Mutating a minibinder against a DUF1059 protein

A histidine on a helix of the target, a DUF1059 domain-containing protein from Pseudomonadota, offered a hydrogen bond at a site that also included hydrophobic side chains, acidic residues and a strand edge. A 94-residue minibinder met this surface mainly with its fourth strand and second helix. All structures and binding effects here were computed rather than measured, and may be mistaken.

Target sequence: MTRKYIDCRDFPSDAHCTVAISADDEDELLAVAVQHAVSVHQHTDSPELRQQIRTMMKDGMPAEHALPGAAAQSGQDSSRPLPH

Starting binder: SRLRRRFRRHWRRVVRLHREVARKGGGTMTLNIAGTTVTITARYDPKKDRIVIRFSFPFRRSLIRLTAPASPSGALLEMERILLTIFLLLVKNQ

Predicted starting complex, target first:
């Protein structure tokens, strides 16, 4: 059981999308990622798109889970509230 | 399409969910699709400064997480994109 994720920033032409998707089931991850690409980024659901998404899957967790290298790099204090 | 129009009827719920996350750090929203209720939760993760949205397909145990930055200018738009994705998935899988 290996958690996998897709980060929209890894798609060459999607610099404006910062959504990351993670799941434990690779087929569920693919379904969500394909639907996101189709409905948000106007791609066509095709075997080619699905294969591209599978090749871009990464093991582990997106940035929400881990900071590379350790907890010492906590980033700056980002505890500000969400905007109103 | 007609599905996007159907989703737009939920726009007030999307805005409310965003406000609950901003005020309370989290909230829930439900969708009823073919008689099955799917609960979607949203929470602010202060360690990552991101909004985390979780759901499961009906009758599945695994949680699917979608996350987006909580920046002031982008959080509502990214939540809308995530919720549209979830809505279309659930409608198409009925």
């Amino acid at each position: 059981m290996t958690r996998k994720y897709i980060d929209c920033r890894d798609f060459p032409s999607d610099a404006h999308c910062t959504v990351a998707i993670s799941a434990d089931d690779e087929d569920e991850l693919l379904a969500v990622a394909v639907q996101h690409a189709v409905s948000v980024h106007q791609h066509t659901d095709s075997p080619e798109l699905r294969q591209q998404i599978r090749t871009m899957m990464k093991d582990g967790m997106p940035a929400e889970h881990a900071l590379p290298g350790a907890a010492a790099q906590s980033g700056q204090d980002s505890s500000r509230p969400l905007p109103h | 399409s007609r599905l996007r129009r159907r989703f737009r009827r939920h726009w007030r719920r999307v805005v409310r969910l965003h406000r609950e996350v901003a005020r309370k750090g989290g909230g829930t929203m439900t969708l009823n699709i073919a008689g099955t209720t799917v609960t979607i939760t949203a929470r602010y993760d202060p360690k990552k400064d991101r909004i985390v949205i979780r759901f499961s397909f009906p009758f599945r145990r695994s949680l699917i997480r979608l996350t987006a930055p909580a920046s002031p200018s982008g959080a509502l738009l990214e939540m809308e994109r995530i919720l549209l994705t979830i809505f279309l998935l659930l409608v198409k899988n009925q």

Each round mutated the best binder so far, called the reference.

Round 1 evaluated R60K+A68K, which was predicted to hurt binding greatly. The binder's loop residue R60 had formed salt bridges with target D25 and E28, while A68 on strand 4 grazed target T18 and V19. The variant could not be placed reliably. Weaker salt bridges or crowding at the strand could each have been responsible.

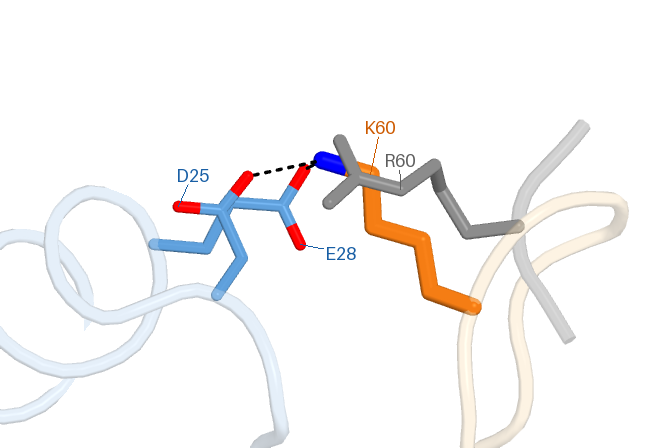
R60K near target D25 and E28, with the old side chain gray, the new one orange and target residues blue. Only one of the repeated predictions is pictured each time, with dashes for its possible hydrogen bonds; the text goes by what most predictions agree on, which may be fewer bonds.

Given L84E in round 2, the variant was expected to fall short of the reference. L84, on binder helix 2, had only brushed target S39, and no dependable complex emerged with glutamate. So faint a contact explained little, though leucine may have supported the binder's own fold.

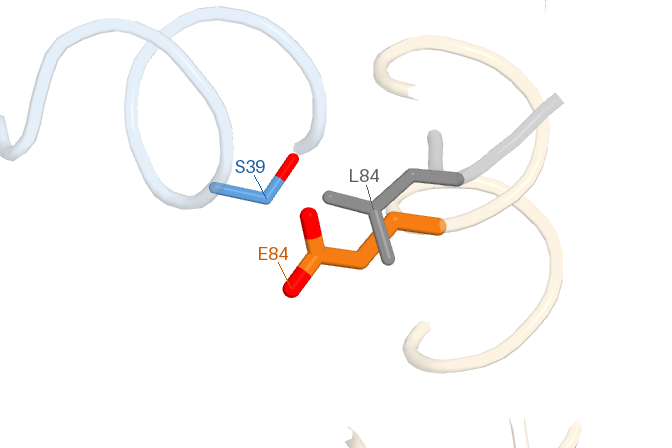
L84E beside target S39, with the variant laid onto the earlier pose.

When round 3 introduced R81E, the computed verdict was severe impairment. R81 on helix 2 had rested against target V40, and the variant's position was uncertain. Glutamate shortened the side chain and reversed its charge, probably a poor exchange against an acid-rich target.

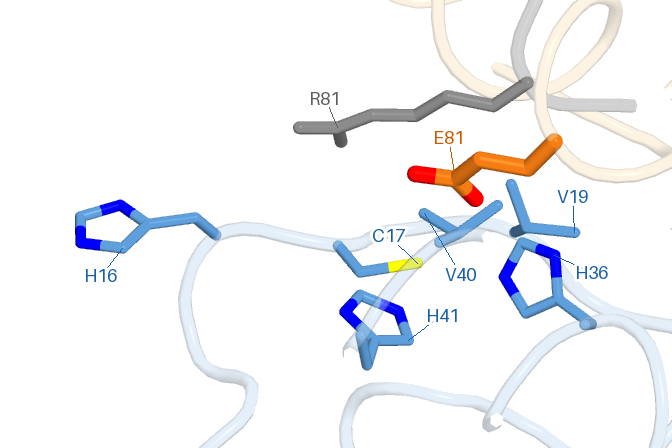
R81E laid onto the earlier pose, near target C17, H36 and V40.

In round 4, the predicted effect of E78I was strongly detrimental. E78 on helix 2 had lightly touched target H16, T18 and V19. Isoleucine gave no trustworthy pose, suggesting that this spot suited a polar, helix-friendly residue better than a branched hydrophobic one.

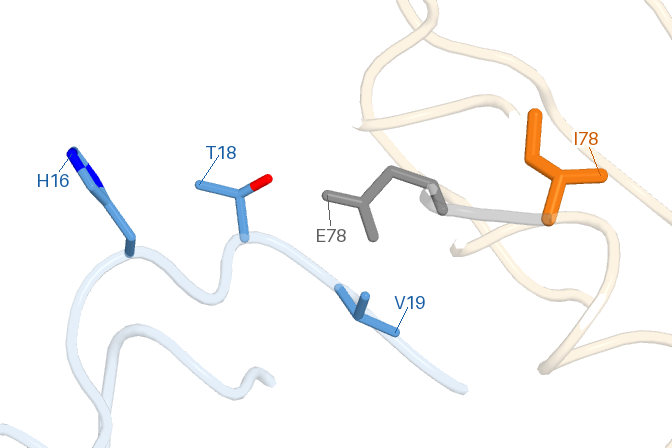
E78I with target H16, T18 and V19.

Modelled affinity decreased following T85Y in round 5. T85 on helix 2 had nestled against target Q35 and H36, hydrogen bonding to that histidine. The variant lacked a reliable pose. Tyrosine kept a hydroxyl, but at the end of a large ring that probably could not fit the same space.

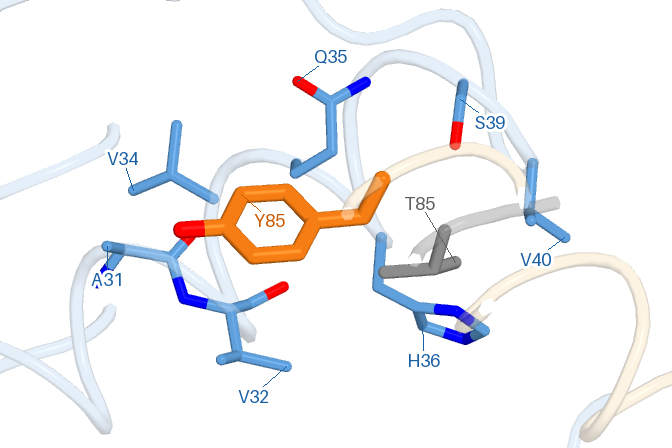
T85Y laid onto the earlier pose, among target V32, Q35, H36 and S39.

For R50E+R81L in round 6, the affinity prediction was a steep decline. R50 on binder strand 3 had hydrogen bonded to the backbone of target T18, despite lying near the like-charged target R9. Any relief of that repulsion apparently did not compensate for removing both arginines, and no convincing complex formed.

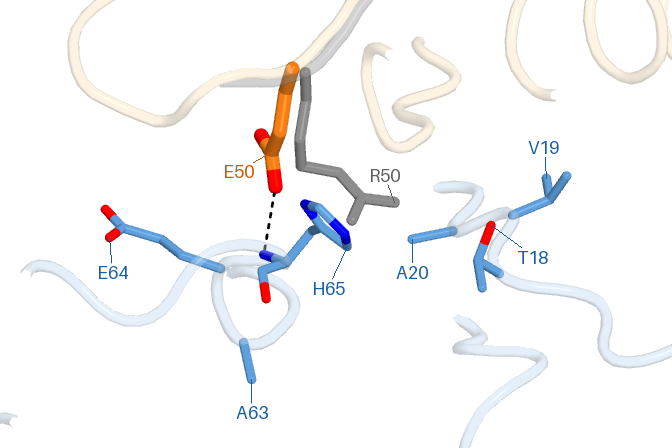
R50E near target T18, E64 and H65.

Round 7 tested L66D+R81W, which badly hurt computed binding. L66 on strand 4 had packed against target I21 and V32, and binder R81 against target V40. The pose became uncertain. Burying aspartate among hydrophobic groups is usually costly, although its effect could not be separated from the tryptophan's.

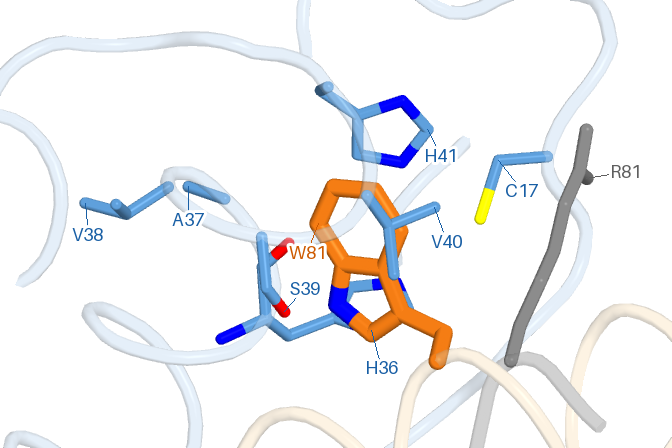
R81W laid onto the earlier pose, near target C17, S39 and V40.

With L63R+R65E in round 8, the variant was expected to surpass the reference by a wide margin. On strand 4, R65 had placed a positive charge near target R3. E65 turned that repulsion into a salt bridge and kept the backbone pairing with target S22. L63 had barely reached target S22 and A23, whereas R63 formed a salt bridge with target D24 and a backbone hydrogen bond to target R3, though it also brought like charge near R3. Better charge matching probably explained the gain, but neither mutation was tested alone. Both were carried forward.

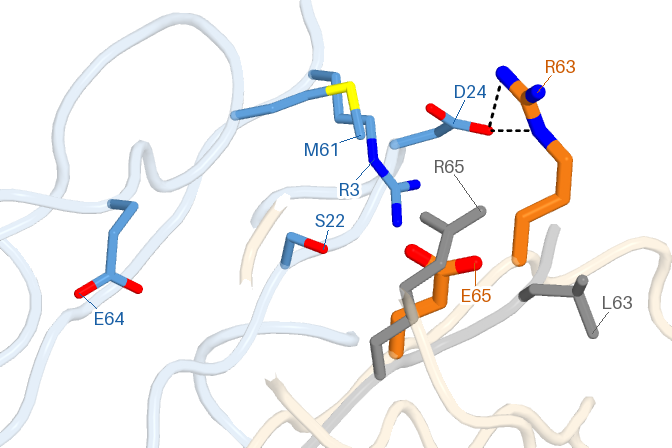
L63R+R65E with target R3, S22 and D24.

When K24R+L89F was introduced in round 9, the predicted verdict was essentially no change, and the reference stayed. Binder position 24, on helix 1, made no lasting target contact with either residue. F89 on helix 2 covered target A31, V32 and Q35 just as leucine had, so a ring seemed tolerable there. Elsewhere, binder L84 gained packing on target S39, while binder F57 lost its packing and E65 its salt bridge.

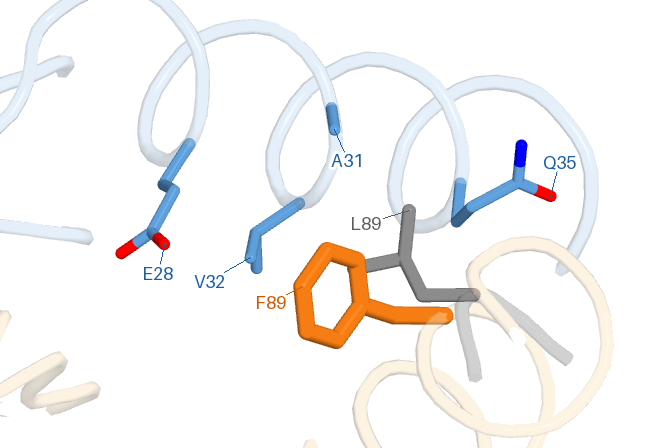
L89F against target A31, V32 and Q35.

The modelled effect of L84T in round 10 was highly detrimental. Threonine lost the light touch on target S39, and the binder shifted. Its R4 released the backbone of target S39, and its F57 left target E28 and V32. As both polar replacements of L84 fared poorly, leucine may have helped hold helix 2 in place.

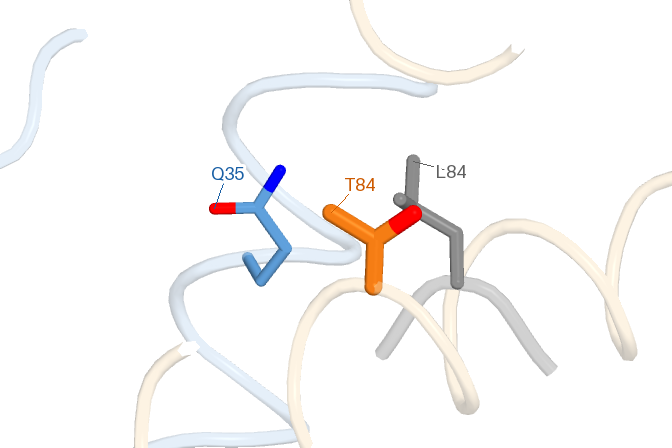
L84T near target Q35, with the old binder laid onto the new pose.

Predicted affinity fell sharply following F55Y in round 11. F55 on strand 3 had skimmed target V32, whereas tyrosine made no steady contact. The pose moved, again shedding the binder's R4 and F57 contacts. The added hydroxyl may have been unwelcome in a nonpolar environment.

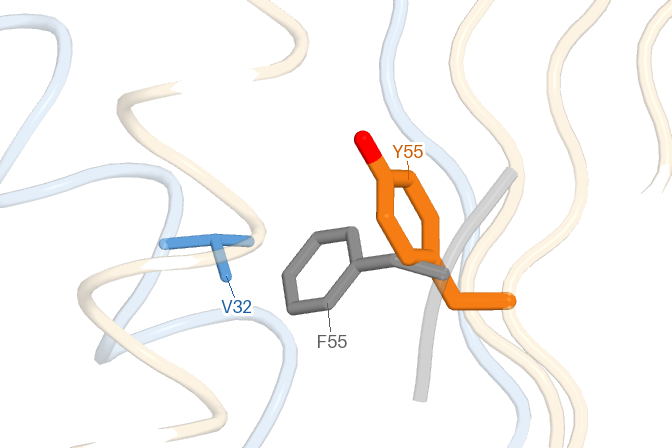
F55Y beside target V32.

For F57K+T85H in round 12, the affinity forecast was a large decline. On strand 3, K57 traded packing against target E28 and V32 for a salt bridge with E28. In the shifted pose, binder H85 lay against target V32, without threonine's hydrogen bond to target H36. The new charge pair apparently could not make up for the altered fit.

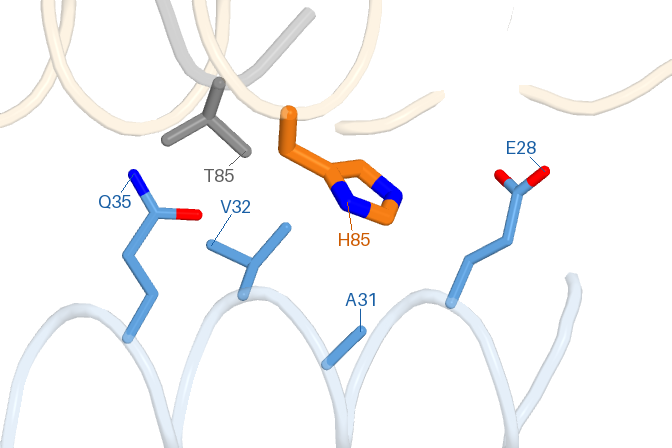
T85H near target V32 and Q35, with the old binder laid onto the new pose.

Round 13 evaluated T85Q, which was predicted to hurt binding severely. Glutamine can form hydrogen bonds, yet it yielded no credible pose. Every replacement tried for binder T85 was larger, suggesting that the space beside target Q35 and H36 called for compactness as well as polarity.

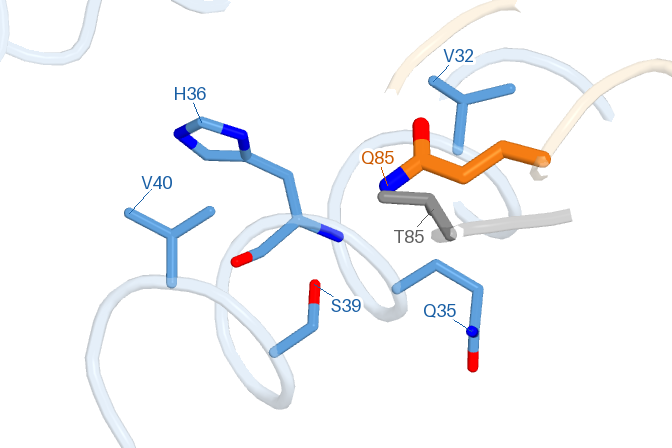
T85Q with target Q35, H36 and S39.

Given K48Y+P72S in round 14, the variant was expected to fall far short of the reference. In a binder loop, Y48 kept lysine's packing on target E64 and added a hydrogen bond to its backbone. Position 72 on helix 2 had no steady target contact before or after, but the pose shifted. Losing lysine's charge or proline's rigidity may have outweighed the added bond.

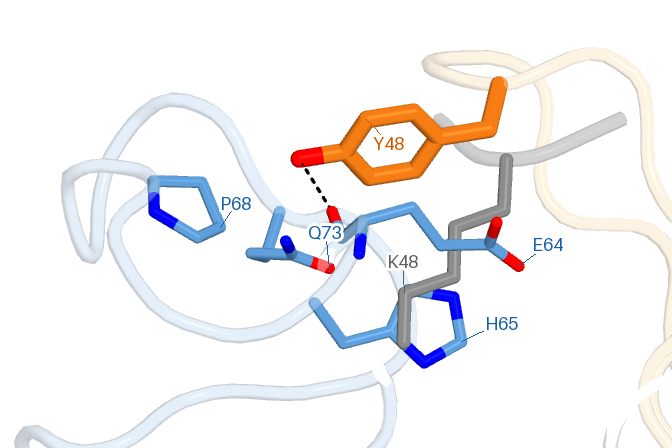
K48Y near target E64 and H65, with the old binder laid onto the new pose.

When round 15 introduced R50E+S71P, the computed verdict was major impairment. Binder E50 removed the repulsion with target R9 and both packed against and hydrogen bonded to target H65, while loop position 71 stayed out of contact. These local changes did not explain the result, although the binder's R4 and F57 contacts vanished and proline may have strained the loop.

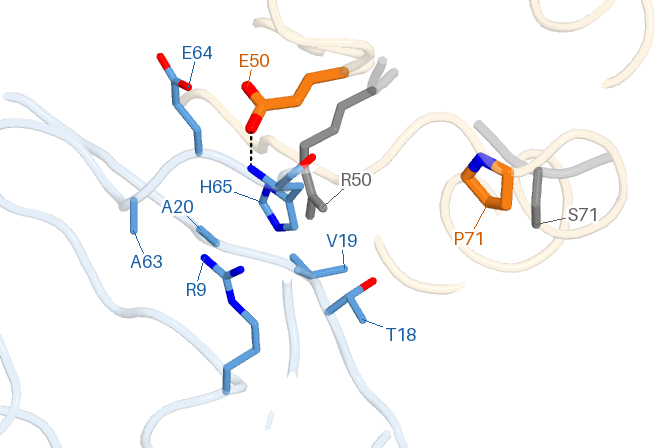
R50E+S71P with target R9, T18, E64 and H65.

In round 16, the predicted effect of V52L+P72R was about neutral, so neither was kept. The longer L52 on strand 3 reached target H65, which valine had not, while binder R72 found no stable partner. The pose shifted, and binder R50 gained a salt bridge with target E64. The binder's R4 and F57 contacts disappeared here too, so their loss alone was a weak explanation for earlier declines.

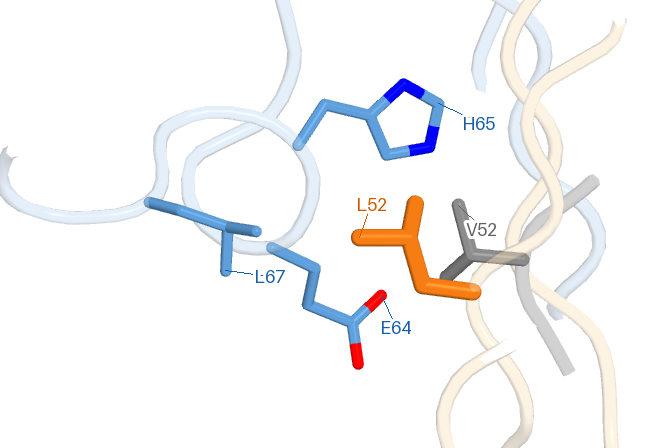
V52L near target E64, H65 and L67, with the old binder laid onto the new pose.

Computed affinity dropped steeply following K48Y+A70Y in round 17. Binder Y48 lay against target E64 and H65, and Y70 on strand 4 made a backbone hydrogen bond to target R80, where alanine had made no steady contact. The pose also moved. Both variants carrying K48Y fared poorly despite new contacts, but neither isolated it.

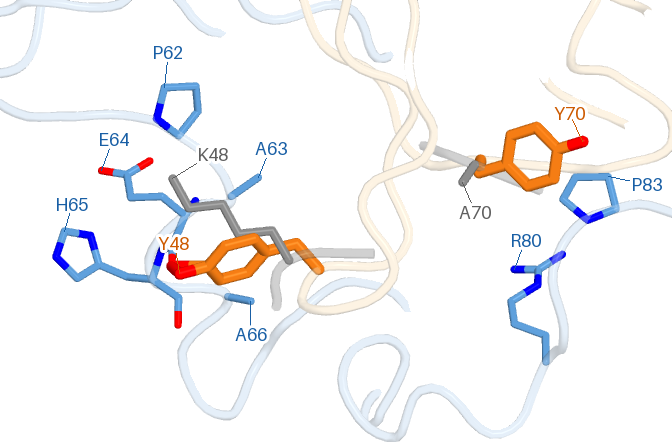
K48Y+A70Y with target E64, H65 and R80.

For E20R in round 18, the affinity prediction was a large improvement, and the variant became the reference. Neither residue at this helix 1 position steadily touched the target. The binder settled differently, giving up its R4 and F57 contacts while its D45, V52 and F59 packed against target P68, L67 and E28, respectively. No direct contact explained the gain. Added positive charge may have suited the acidic target, or altered how helix 1 sat within the binder.

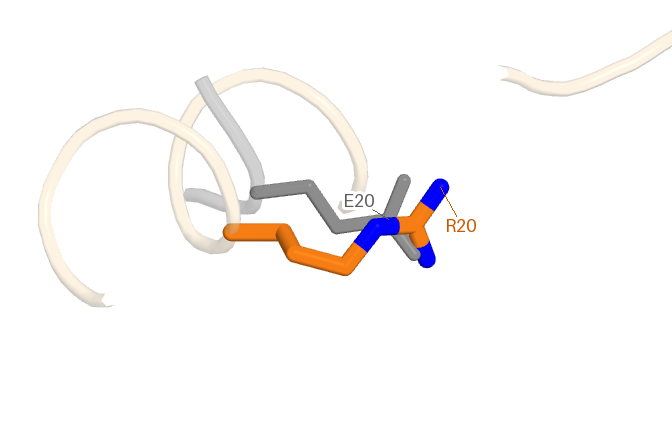
E20R with the old binder laid onto the new pose and no target residue close enough to draw.

Round 19 tested R54I+R81W, which greatly hurt predicted binding. Position 54 on strand 3 had no lasting target contact either way. Binder R81 had packed against target C17 and V40, whereas tryptophan met target S39, and the shifted binder lost its V52 and F59 contacts. Poor fit of the ring or the removal of two positive charges could have contributed.

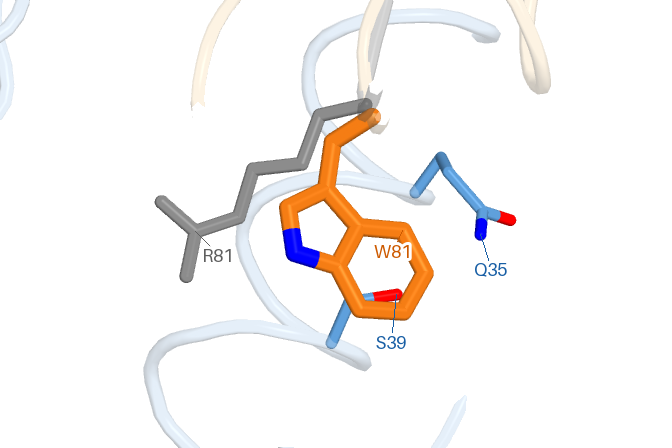
R81W near target Q35 and S39, with the old binder laid onto the new pose.

The best design was the starting binder with E20R+L63R+R65E. It was predicted to bind far better than the start, with a confidently modelled interface.

Final binder: SRLRRRFRRHWRRVVRLHRRVARKGGGTMTLNIAGTTVTITARYDPKKDRIVIRFSFPFRRSRIELTAPASPSGALLEMERILLTIFLLLVKNQ

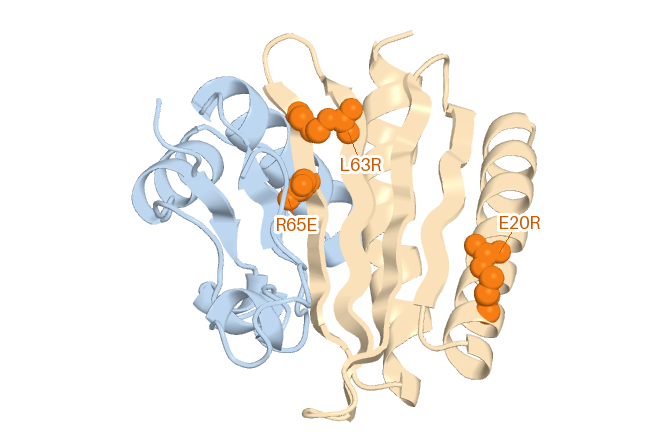
The final complex, with the target pale blue, the binder pale orange and the side chains of E20R+L63R+R65E as orange spheres.

Overall, the predictions favored a binder whose strand 4 paired with the target's strand edge, through the backbones of E65 and T67 against target S22 and A20. Hydrophobic binder residues lay alongside, with I64 and L66 covering target V32, L66 also reaching target I21, and A68 and I82 on target V19. On helix 2, they favored a small threonine at 85 for target H36, arginine at 81 against target C17 and V40, glutamate at 78 and leucine at 84. Position 89 appeared to accept leucine or phenylalanine.

The predictions also favored arginine at binder position 63 together with glutamate at 65, and arginine at 20, away from the interface. The salt bridges of R63 and E65 were absent from the final pose, so removing positive charge from position 65, near target R3, may have mattered more than either bridge. The changes to avoid were larger residues at 85, polar ones at 84, a hydroxyl on F55, isoleucine at 78 and replacement of R81. Paired mutations also cautioned, less firmly, against charges at 66 or 68.